# Substitutions in a minibinder against spore coat protein Z/Y

The target was spore coat protein Z/Y from Bacillaceae.

Target sequence: MSSKSHEYSRTCVCDVVHFINDLQDAAVEDSSCPTNCLNPVLGANREKHSHVNTRPFILYTKDGCAFEPFYKNHHFDSCDDFCEKSKFLRVENVEGCCAVVRVLKCVCEHHDGHSRVHFEATDTCITLDLTDFIAIQCLEDTFVNL

Starting binder sequence: QANEEGEAFTIEVPTPDGKGYDPVNLAFANGEDEETMVRVMARAVRNVNPEVLKQPDRVRFKDGHPELQRLLIAELRRRQ

Folding the sequences together gives this model.
Amino acid sequence: MSSKSHEYSRTCVCDVVHFINDLQDAAVEDSSCPTNCLNPVLGANREKHSHVNTRPFILYTKDGCAFEPFYKNHHFDSCDDFCEKSKFLRVENVEGCCAVVRVLKCVCEHHDGHSRVHFEATDTCITLDLTDFIAIQCLEDTFVNL
Amino acid sequence: QANEEGEAFTIEVPTPDGKGYDPVNLAFANGEDEETMVRVMARAVRNVNPEVLKQPDRVRFKDGHPELQRLLIAELRRRQ
Repeated sequence: MSSKSHEYSRTCVCDVVHFINDLQDAAVEDSSCPTNCLNPVLGANREKHSHVNTRPFILYTKDGCAFEPFYKNHHFDSCDDFCEKSKFLRVENVEGCCAVVRVLKCVCEHHDGHSRVHFEATDTCITLDLTDFIAIQCLEDTFVNL
Repeated sequence: QANEEGEAFTIEVPTPDGKGYDPVNLAFANGEDEETMVRVMARAVRNVNPEVLKQPDRVRFKDGHPELQRLLIAELRRRQ
């Protein structure tokens, strides 16, 4: 019997990623707590006029470290595009506890003494077994130009 | 029954400008031990604001958790 293949509902990380994926794929009604991982309203933790499509997250491995994969940028002409790492992820698809996540690049821009931080989508998607992670950290809902 | 929210926590971390707090929202896999959770919490807090290591007693849990808060502050001080 292979009933062990259905244990993904017993892991909090798997359940949270499923919830985030459903939230990103469909509009949901306003909800109470804007800052927790299970807030059913994308964008509730931002000002009212924001167009958001992403709840970024960080996964923690069993040793307690943030999972920080290498990513490929939109250009393939630079060694730097292969040598950069990011812990920021967007779920693109999930089936059971097997998820496809996209690596996000955190970009800090300076304009006349101002610093802005946003996420840019990379071309790097990774298939993960979510049962290999012990924690998920959810970040502020944002817009990512896919 | 360690907490009523199960394995989810919100930790308030001072913003880099010192004027407010940013949340660290974590959900842990079932059955993780307290020492492991504290290590992840400390890393997540440092990632949000590395300067917090200079004033680790300013972090707090949104819903209390004074035992975990004490352990987290101790872990942050160890990492200074």

All structures and binding outcomes described here were predicted computationally, not measured.

## E32V

The first candidate carried E32V in a binder loop, where the glutamate rested against the target's I134. Predicted binding was much stronger, and this design became the incumbent, the best so far. V32 kept the same partner, so the gain probably came from better matched chemistry: a small hydrocarbon side chain suits an isoleucine better than a carboxylate that prefers water.

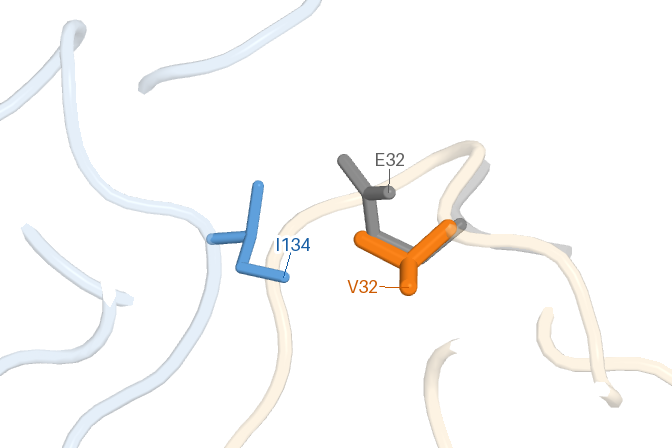
E32V beside target I134, with the old side chain in gray, the new one in orange and the target in blue. Here and below, any dashes link polar atoms that lie close in one sampled model; the text counts only contacts that most of the models share.

## N30G + K62R

N30G + K62R altered two binder loop residues, neither in consistent contact with the target. The ranking was essentially unchanged, and the incumbent stayed. G30 and R62 formed no lasting contacts either, which may explain why a more flexible loop and an exchange of basic side chains mattered little.

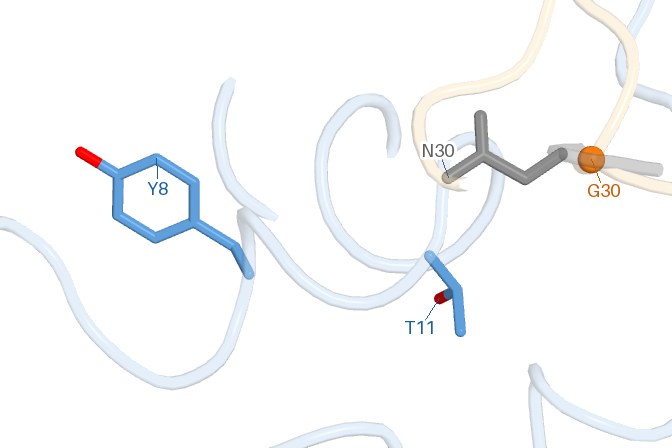
N30G with target residues Y8 and T11.

## V40M + R43T

In the binder's first helix, V40M + R43T replaced a valine lying against target Y60 and G64, and an arginine that touched G64 and hydrogen-bonded to the target backbone at D63 and G64. The candidate ranked far lower. It could not be placed reliably on the target. Methionine may have crowded the surface, or threonine may have fallen short of the target loop, but the effects were not separated.

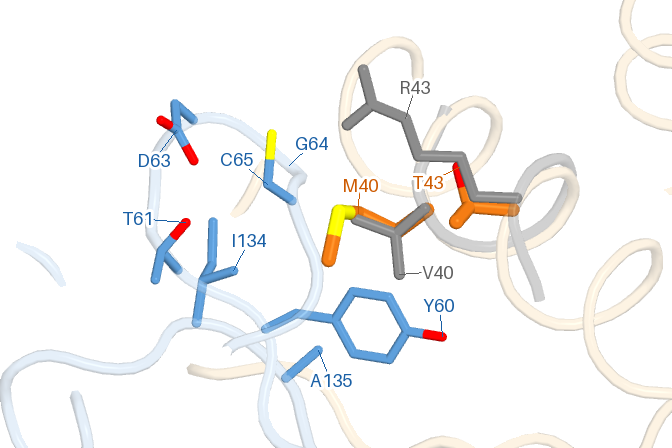
V40M + R43T with target Y60, D63, G64 and their neighbors.

## F28L + V40I

F28L + V40I changed the binder's contact with target A135, made by F28 in its second strand, along with that of V40 with target Y60 and G64. A large predicted loss followed, and no dependable binding geometry emerged. Both positions stayed hydrophobic, suggesting that shape mattered at one or both.

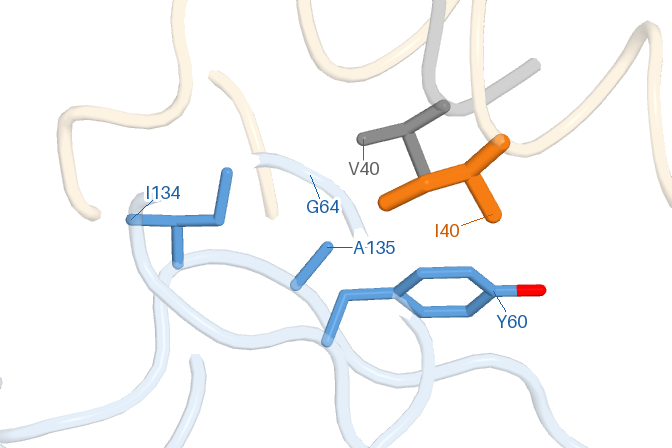
V40I overlaid on the incumbent's pose, with target Y60, G64, I134 and A135.

## G6D + V24F

G6D + V24F involved two marginal contacts: binder G6, in a loop, grazed target C12, and binder V24, in the second strand, grazed target Q137. Predicted binding was much weaker, with the arrangement of the complex left uncertain. Either the bulky ring or the replacement of a flexible glycine by a charged residue could have been responsible.

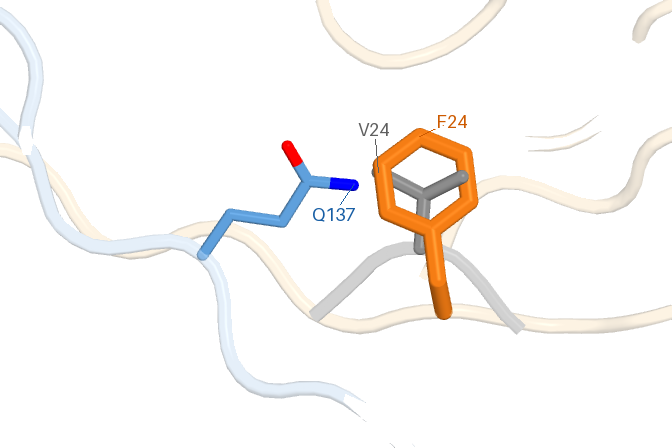
V24F beside target Q137.

## V24A

V24A alone shortened the binder valine that lightly touched target Q137. This was expected to hurt considerably, and the E32V design remained the incumbent. The binder had no well-defined position on the target. So slight a contact did not explain the loss, although valine favors strands more than alanine does and may have steadied this version of the binder.

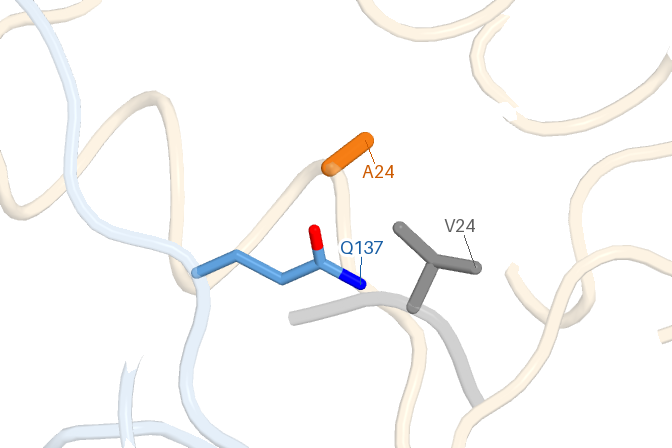
V24A superimposed on the incumbent's pose, near target Q137.

## A44K + N47Q

A44K + N47Q lengthened two side chains of the binder's first helix. A44 had brushed target Y60 and Q137, while N47 had hydrogen-bonded to target K87. The pair ranked far below the incumbent and yielded no trustworthy model of the complex. Lysine may have lacked room, or glutamine may have carried the amide beyond its partner.

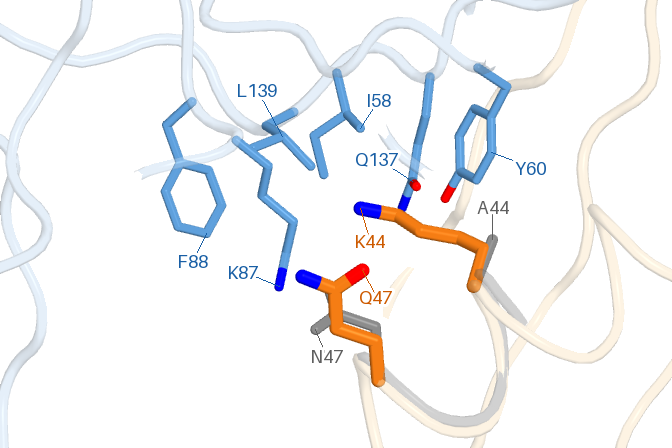
A44K + N47Q overlaid on the incumbent's pose, with target residues including Y60, K87 and Q137.

## T36I + A44Y

In the same helix, T36I + A44Y replaced a threonine at the edge of target I134 and the alanine near target Y60 and Q137. The predicted loss was large, and new contacts could not be assigned with confidence. A second loss involving a larger residue at binder position 44 hinted at limited space, though T36I could also have contributed.

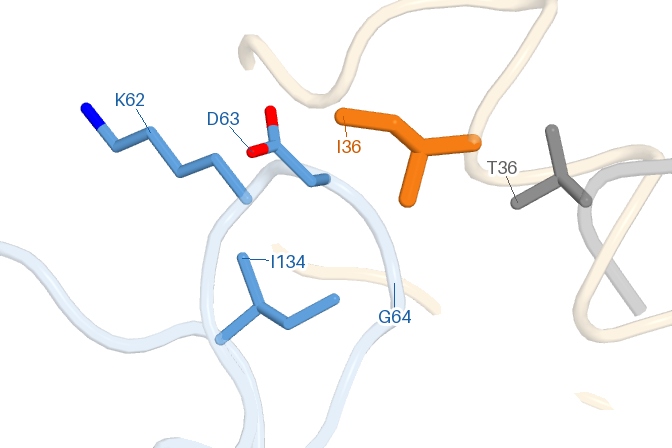
T36I with target K62, D63, G64 and I134.

## F28W + A29G

F28W + A29G changed adjacent binder residues. F28 sat against target A135, and A29 both touched target I134 and shared a backbone hydrogen bond with it. Predicted binding was weaker. W28 still met A135 and G29 kept the hydrogen bond, but its packing against I134 was gone. The missing methyl group, a looser backbone or the larger ring could each account for the decline.

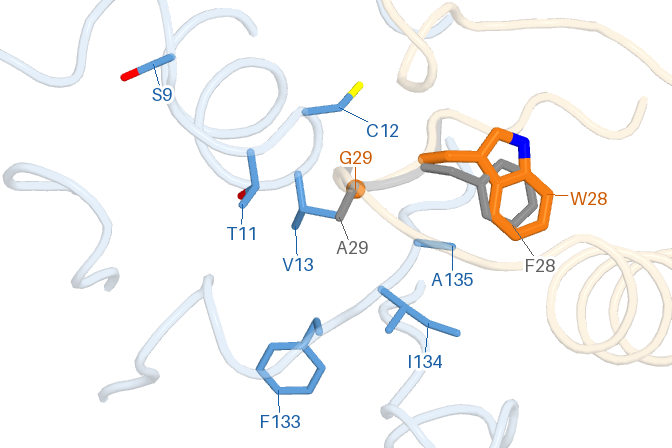
F28W + A29G with target F133, I134, A135 and nearby residues.

## R43V + A44F

R43V + A44F replaced the binder arginine bonded to the target backbone at D63 and G64, and the alanine skimming target Y60 and Q137. This candidate ranked much lower, without a credible docked arrangement. Valine has no side-chain hydrogen bond donor, and phenylalanine may have held the helix away from the target. Neither was tested alone.

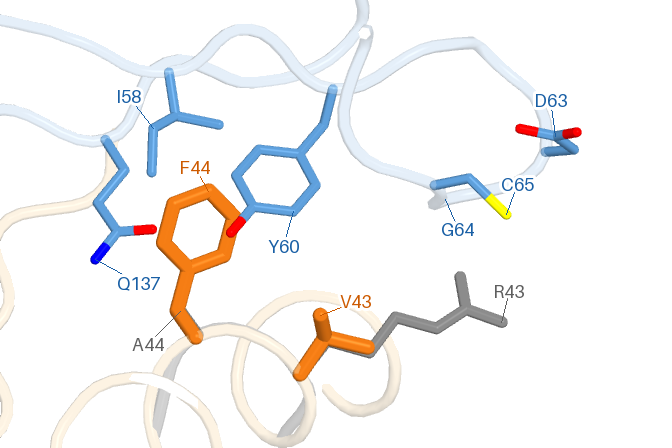
R43V + A44F set on the incumbent's pose, with target residues including Y60, D63, G64 and Q137.

## L26F + F28I

Along the binder's second strand, L26F + F28I altered the residues resting on target Q137 and A135, respectively. The combination was expected to hurt severely, and the binding mode was unresolved. Moving the aromatic ring from position 28 to 26 may have disturbed the fit of this strand against the target.

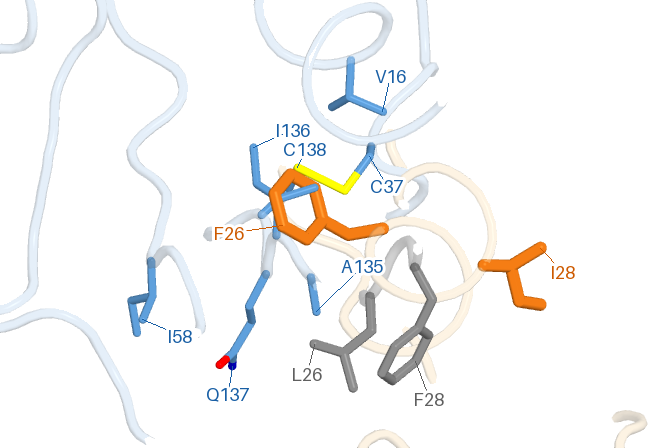
L26F + F28I overlaid on the incumbent's pose, with target residues including A135, I136, Q137 and C138.

## N25H

N25H replaced a binder strand residue that touched target N36 and paired through its backbone with target C138. Predicted binding weakened sharply, and no reliable complex was obtained. Histidine can in principle make the same backbone bond, so the likelier difficulty was accommodating its rigid ring beside the target loop.

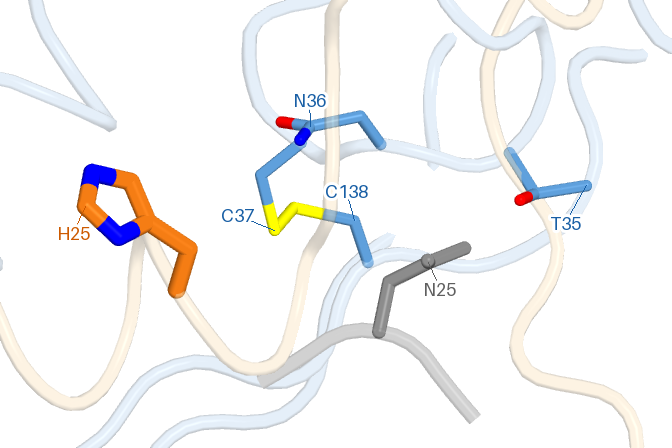
N25H superimposed on the incumbent's pose, with target T35, N36, C37 and C138.

## N30P + R43N

N30P + R43N combined a substitution at binder N30, which had no persistent partner, with one at R43, which engaged the target backbone at D63 and G64. The candidate ranked higher and became the incumbent, adding both substitutions to E32V. P30 lightly touched target C12, while N43 kept only the hydrogen bond to G64. Proline may have stiffened the loop, and asparagine may have supplied a useful bond from a less mobile side chain, but neither could be credited individually.

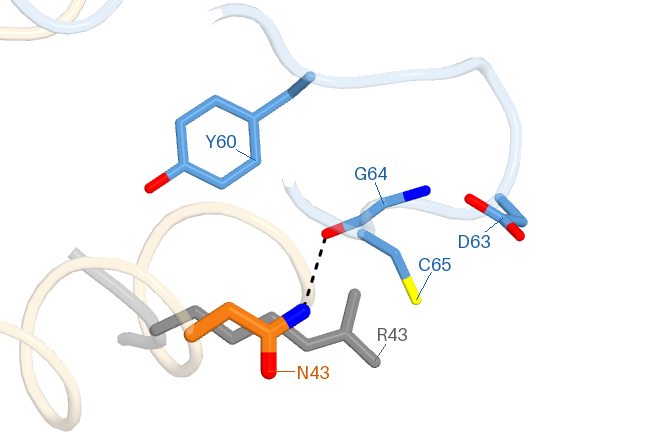
R43N with target Y60, D63, G64 and C65.

## T36Y

T36Y placed an aromatic ring in the binder's first helix, where threonine had been in glancing contact with target K62 and I134. The result was a predicted loss. Y36 lay against target D63, and binder V40 gained contact with target I134. These additions did not explain the decline, and they showed that more contact need not mean a better fit.

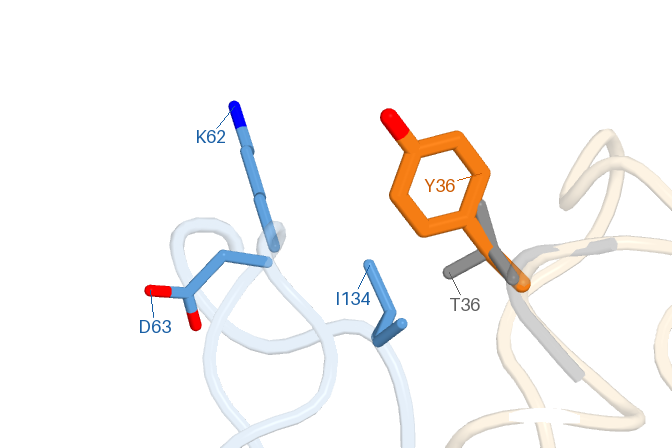
T36Y with target K62, D63 and I134.

## V24Y

V24Y enlarged the binder valine that still just reached target Q137. It ranked far lower. Y24 only grazed target Q137 and L139, although binder N47 gained a hydrogen bond to target Y60. Together with the earlier candidate containing V24F, this suggested that an aromatic ring here added bulk without finding a pocket.

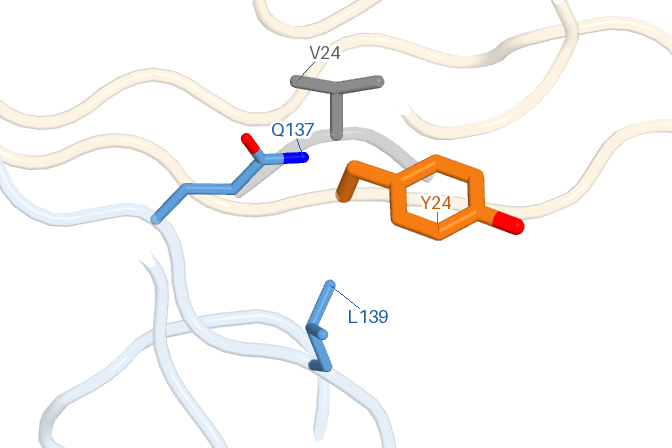
V24Y beside target Q137 and L139.

## V24A + E35A

V24A + E35A trimmed the binder valine near target Q137 and a first-helix glutamate with no regular target contact. Predicted binding was stronger, and both substitutions passed into a new incumbent. A24 remained marginal to Q137, and A35 had no stable partner. Elsewhere, the backbone of binder A44 gained a hydrogen bond to target Q137, while binder N47 met target I58 and hydrogen-bonded to target Y60.

The helix may therefore have settled more closely onto the target. Because V24A alone had ranked far lower earlier, its effect probably depended on E35A, on the intervening N30P + R43N, or on both. The gain could also have come entirely from E35A.

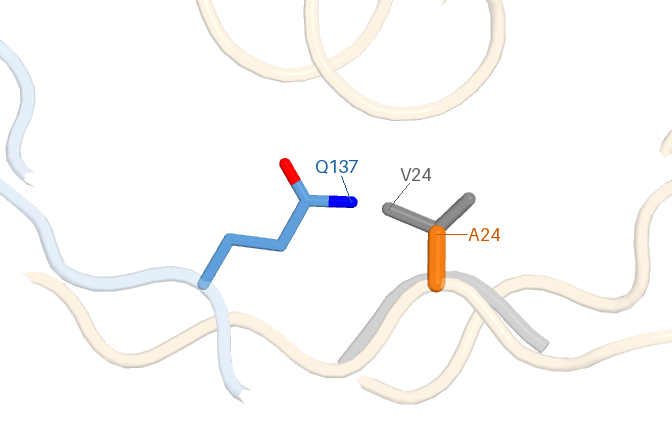
V24A next to target Q137.

## E7S + R39M

E7S + R39M removed two binder charges: E7, in a loop without sustained target contact, and R39, which reached from the first helix to hydrogen-bond with the backbone of target D63. Predicted binding was about the same, so the incumbent was retained. S7 found no regular partner, and M39 merely brushed target D63 and G64. The arginine's hydrogen bond thus appeared dispensable, unless E7S offset its loss.

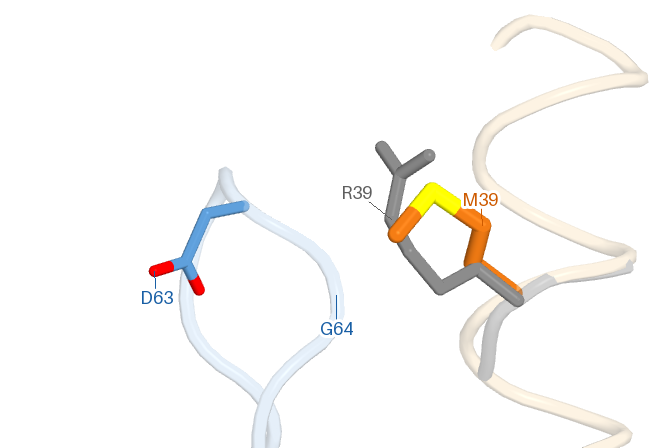
R39M with target D63 and G64.

## N25Q

N25Q extended the binder asparagine that now hydrogen-bonded to the backbone of target T35 and still paired with target C138. The candidate ranked about level with the incumbent and was not carried forward. Q25 preserved the backbone pairing and exchanged the T35 bond for contact with target N36. A flexible amide may fit where histidine did not, although the two were tested in different incumbents.

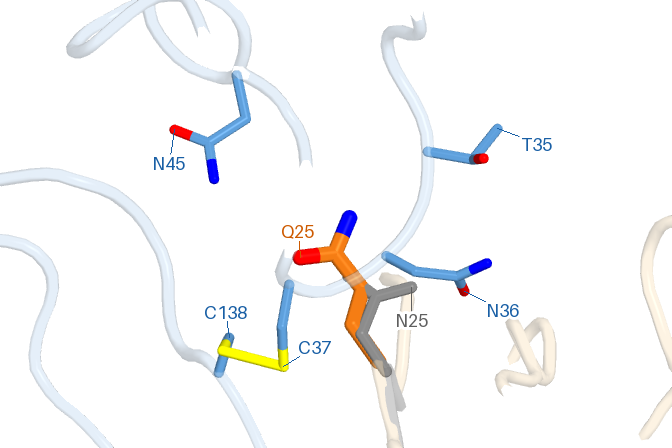
N25Q with target T35, N36, C37, N45 and C138.

## The resulting design and the target's preferences

The best design overall carried V24A + N30P + E32V + E35A + R43N. It ranked far higher than the starting sequence, and its interface was predicted with confidence.

Final binder sequence: QANEEGEAFTIEVPTPDGKGYDPANLAFAPGVDEATMVRVMANAVRNVNPEVLKQPDRVRFKDGHPELQRLLIAELRRRQ

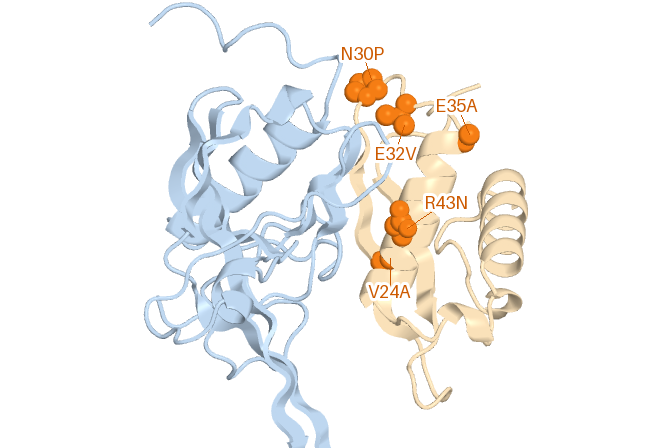
The final complex, with the target in pale blue, the binder in pale orange and side chains that differ from the start as orange spheres.

The predictions favored a binder strand paired with the target's strand, through backbone hydrogen bonds from binder N25, A27 and A29 to target C138, I136 and I134, respectively. Around this pairing, they favored an amide at binder position 25, leucine at 26 against target Q137, phenylalanine at 28 against target A135, and small nonpolar side chains at 29 and 32 against target I134. Valine in place of glutamate at 32 was the only gain traced to a single substitution.

The binder's first helix supplied the rest of the interface. The preferred arrangement had a compact valine at 40 against target Y60 and G64, asparagine at 43 bonded to the target backbone at G64, alanine at 44 beside target Q137, and asparagine at 47 among target I58, Y60 and K87. Binder position 39 appeared to tolerate either arginine or methionine.

The predictions disfavored aromatic residues at binder position 24, histidine at 25 and tyrosine at 36, while alanine at 24 depended on context. Candidates that enlarged binder positions 40 or 44, or replaced F28, also ranked lower, although each carried a second substitution. Overall, the modelled site favored intact backbone pairing flanked by closely fitting side chains over added bulk.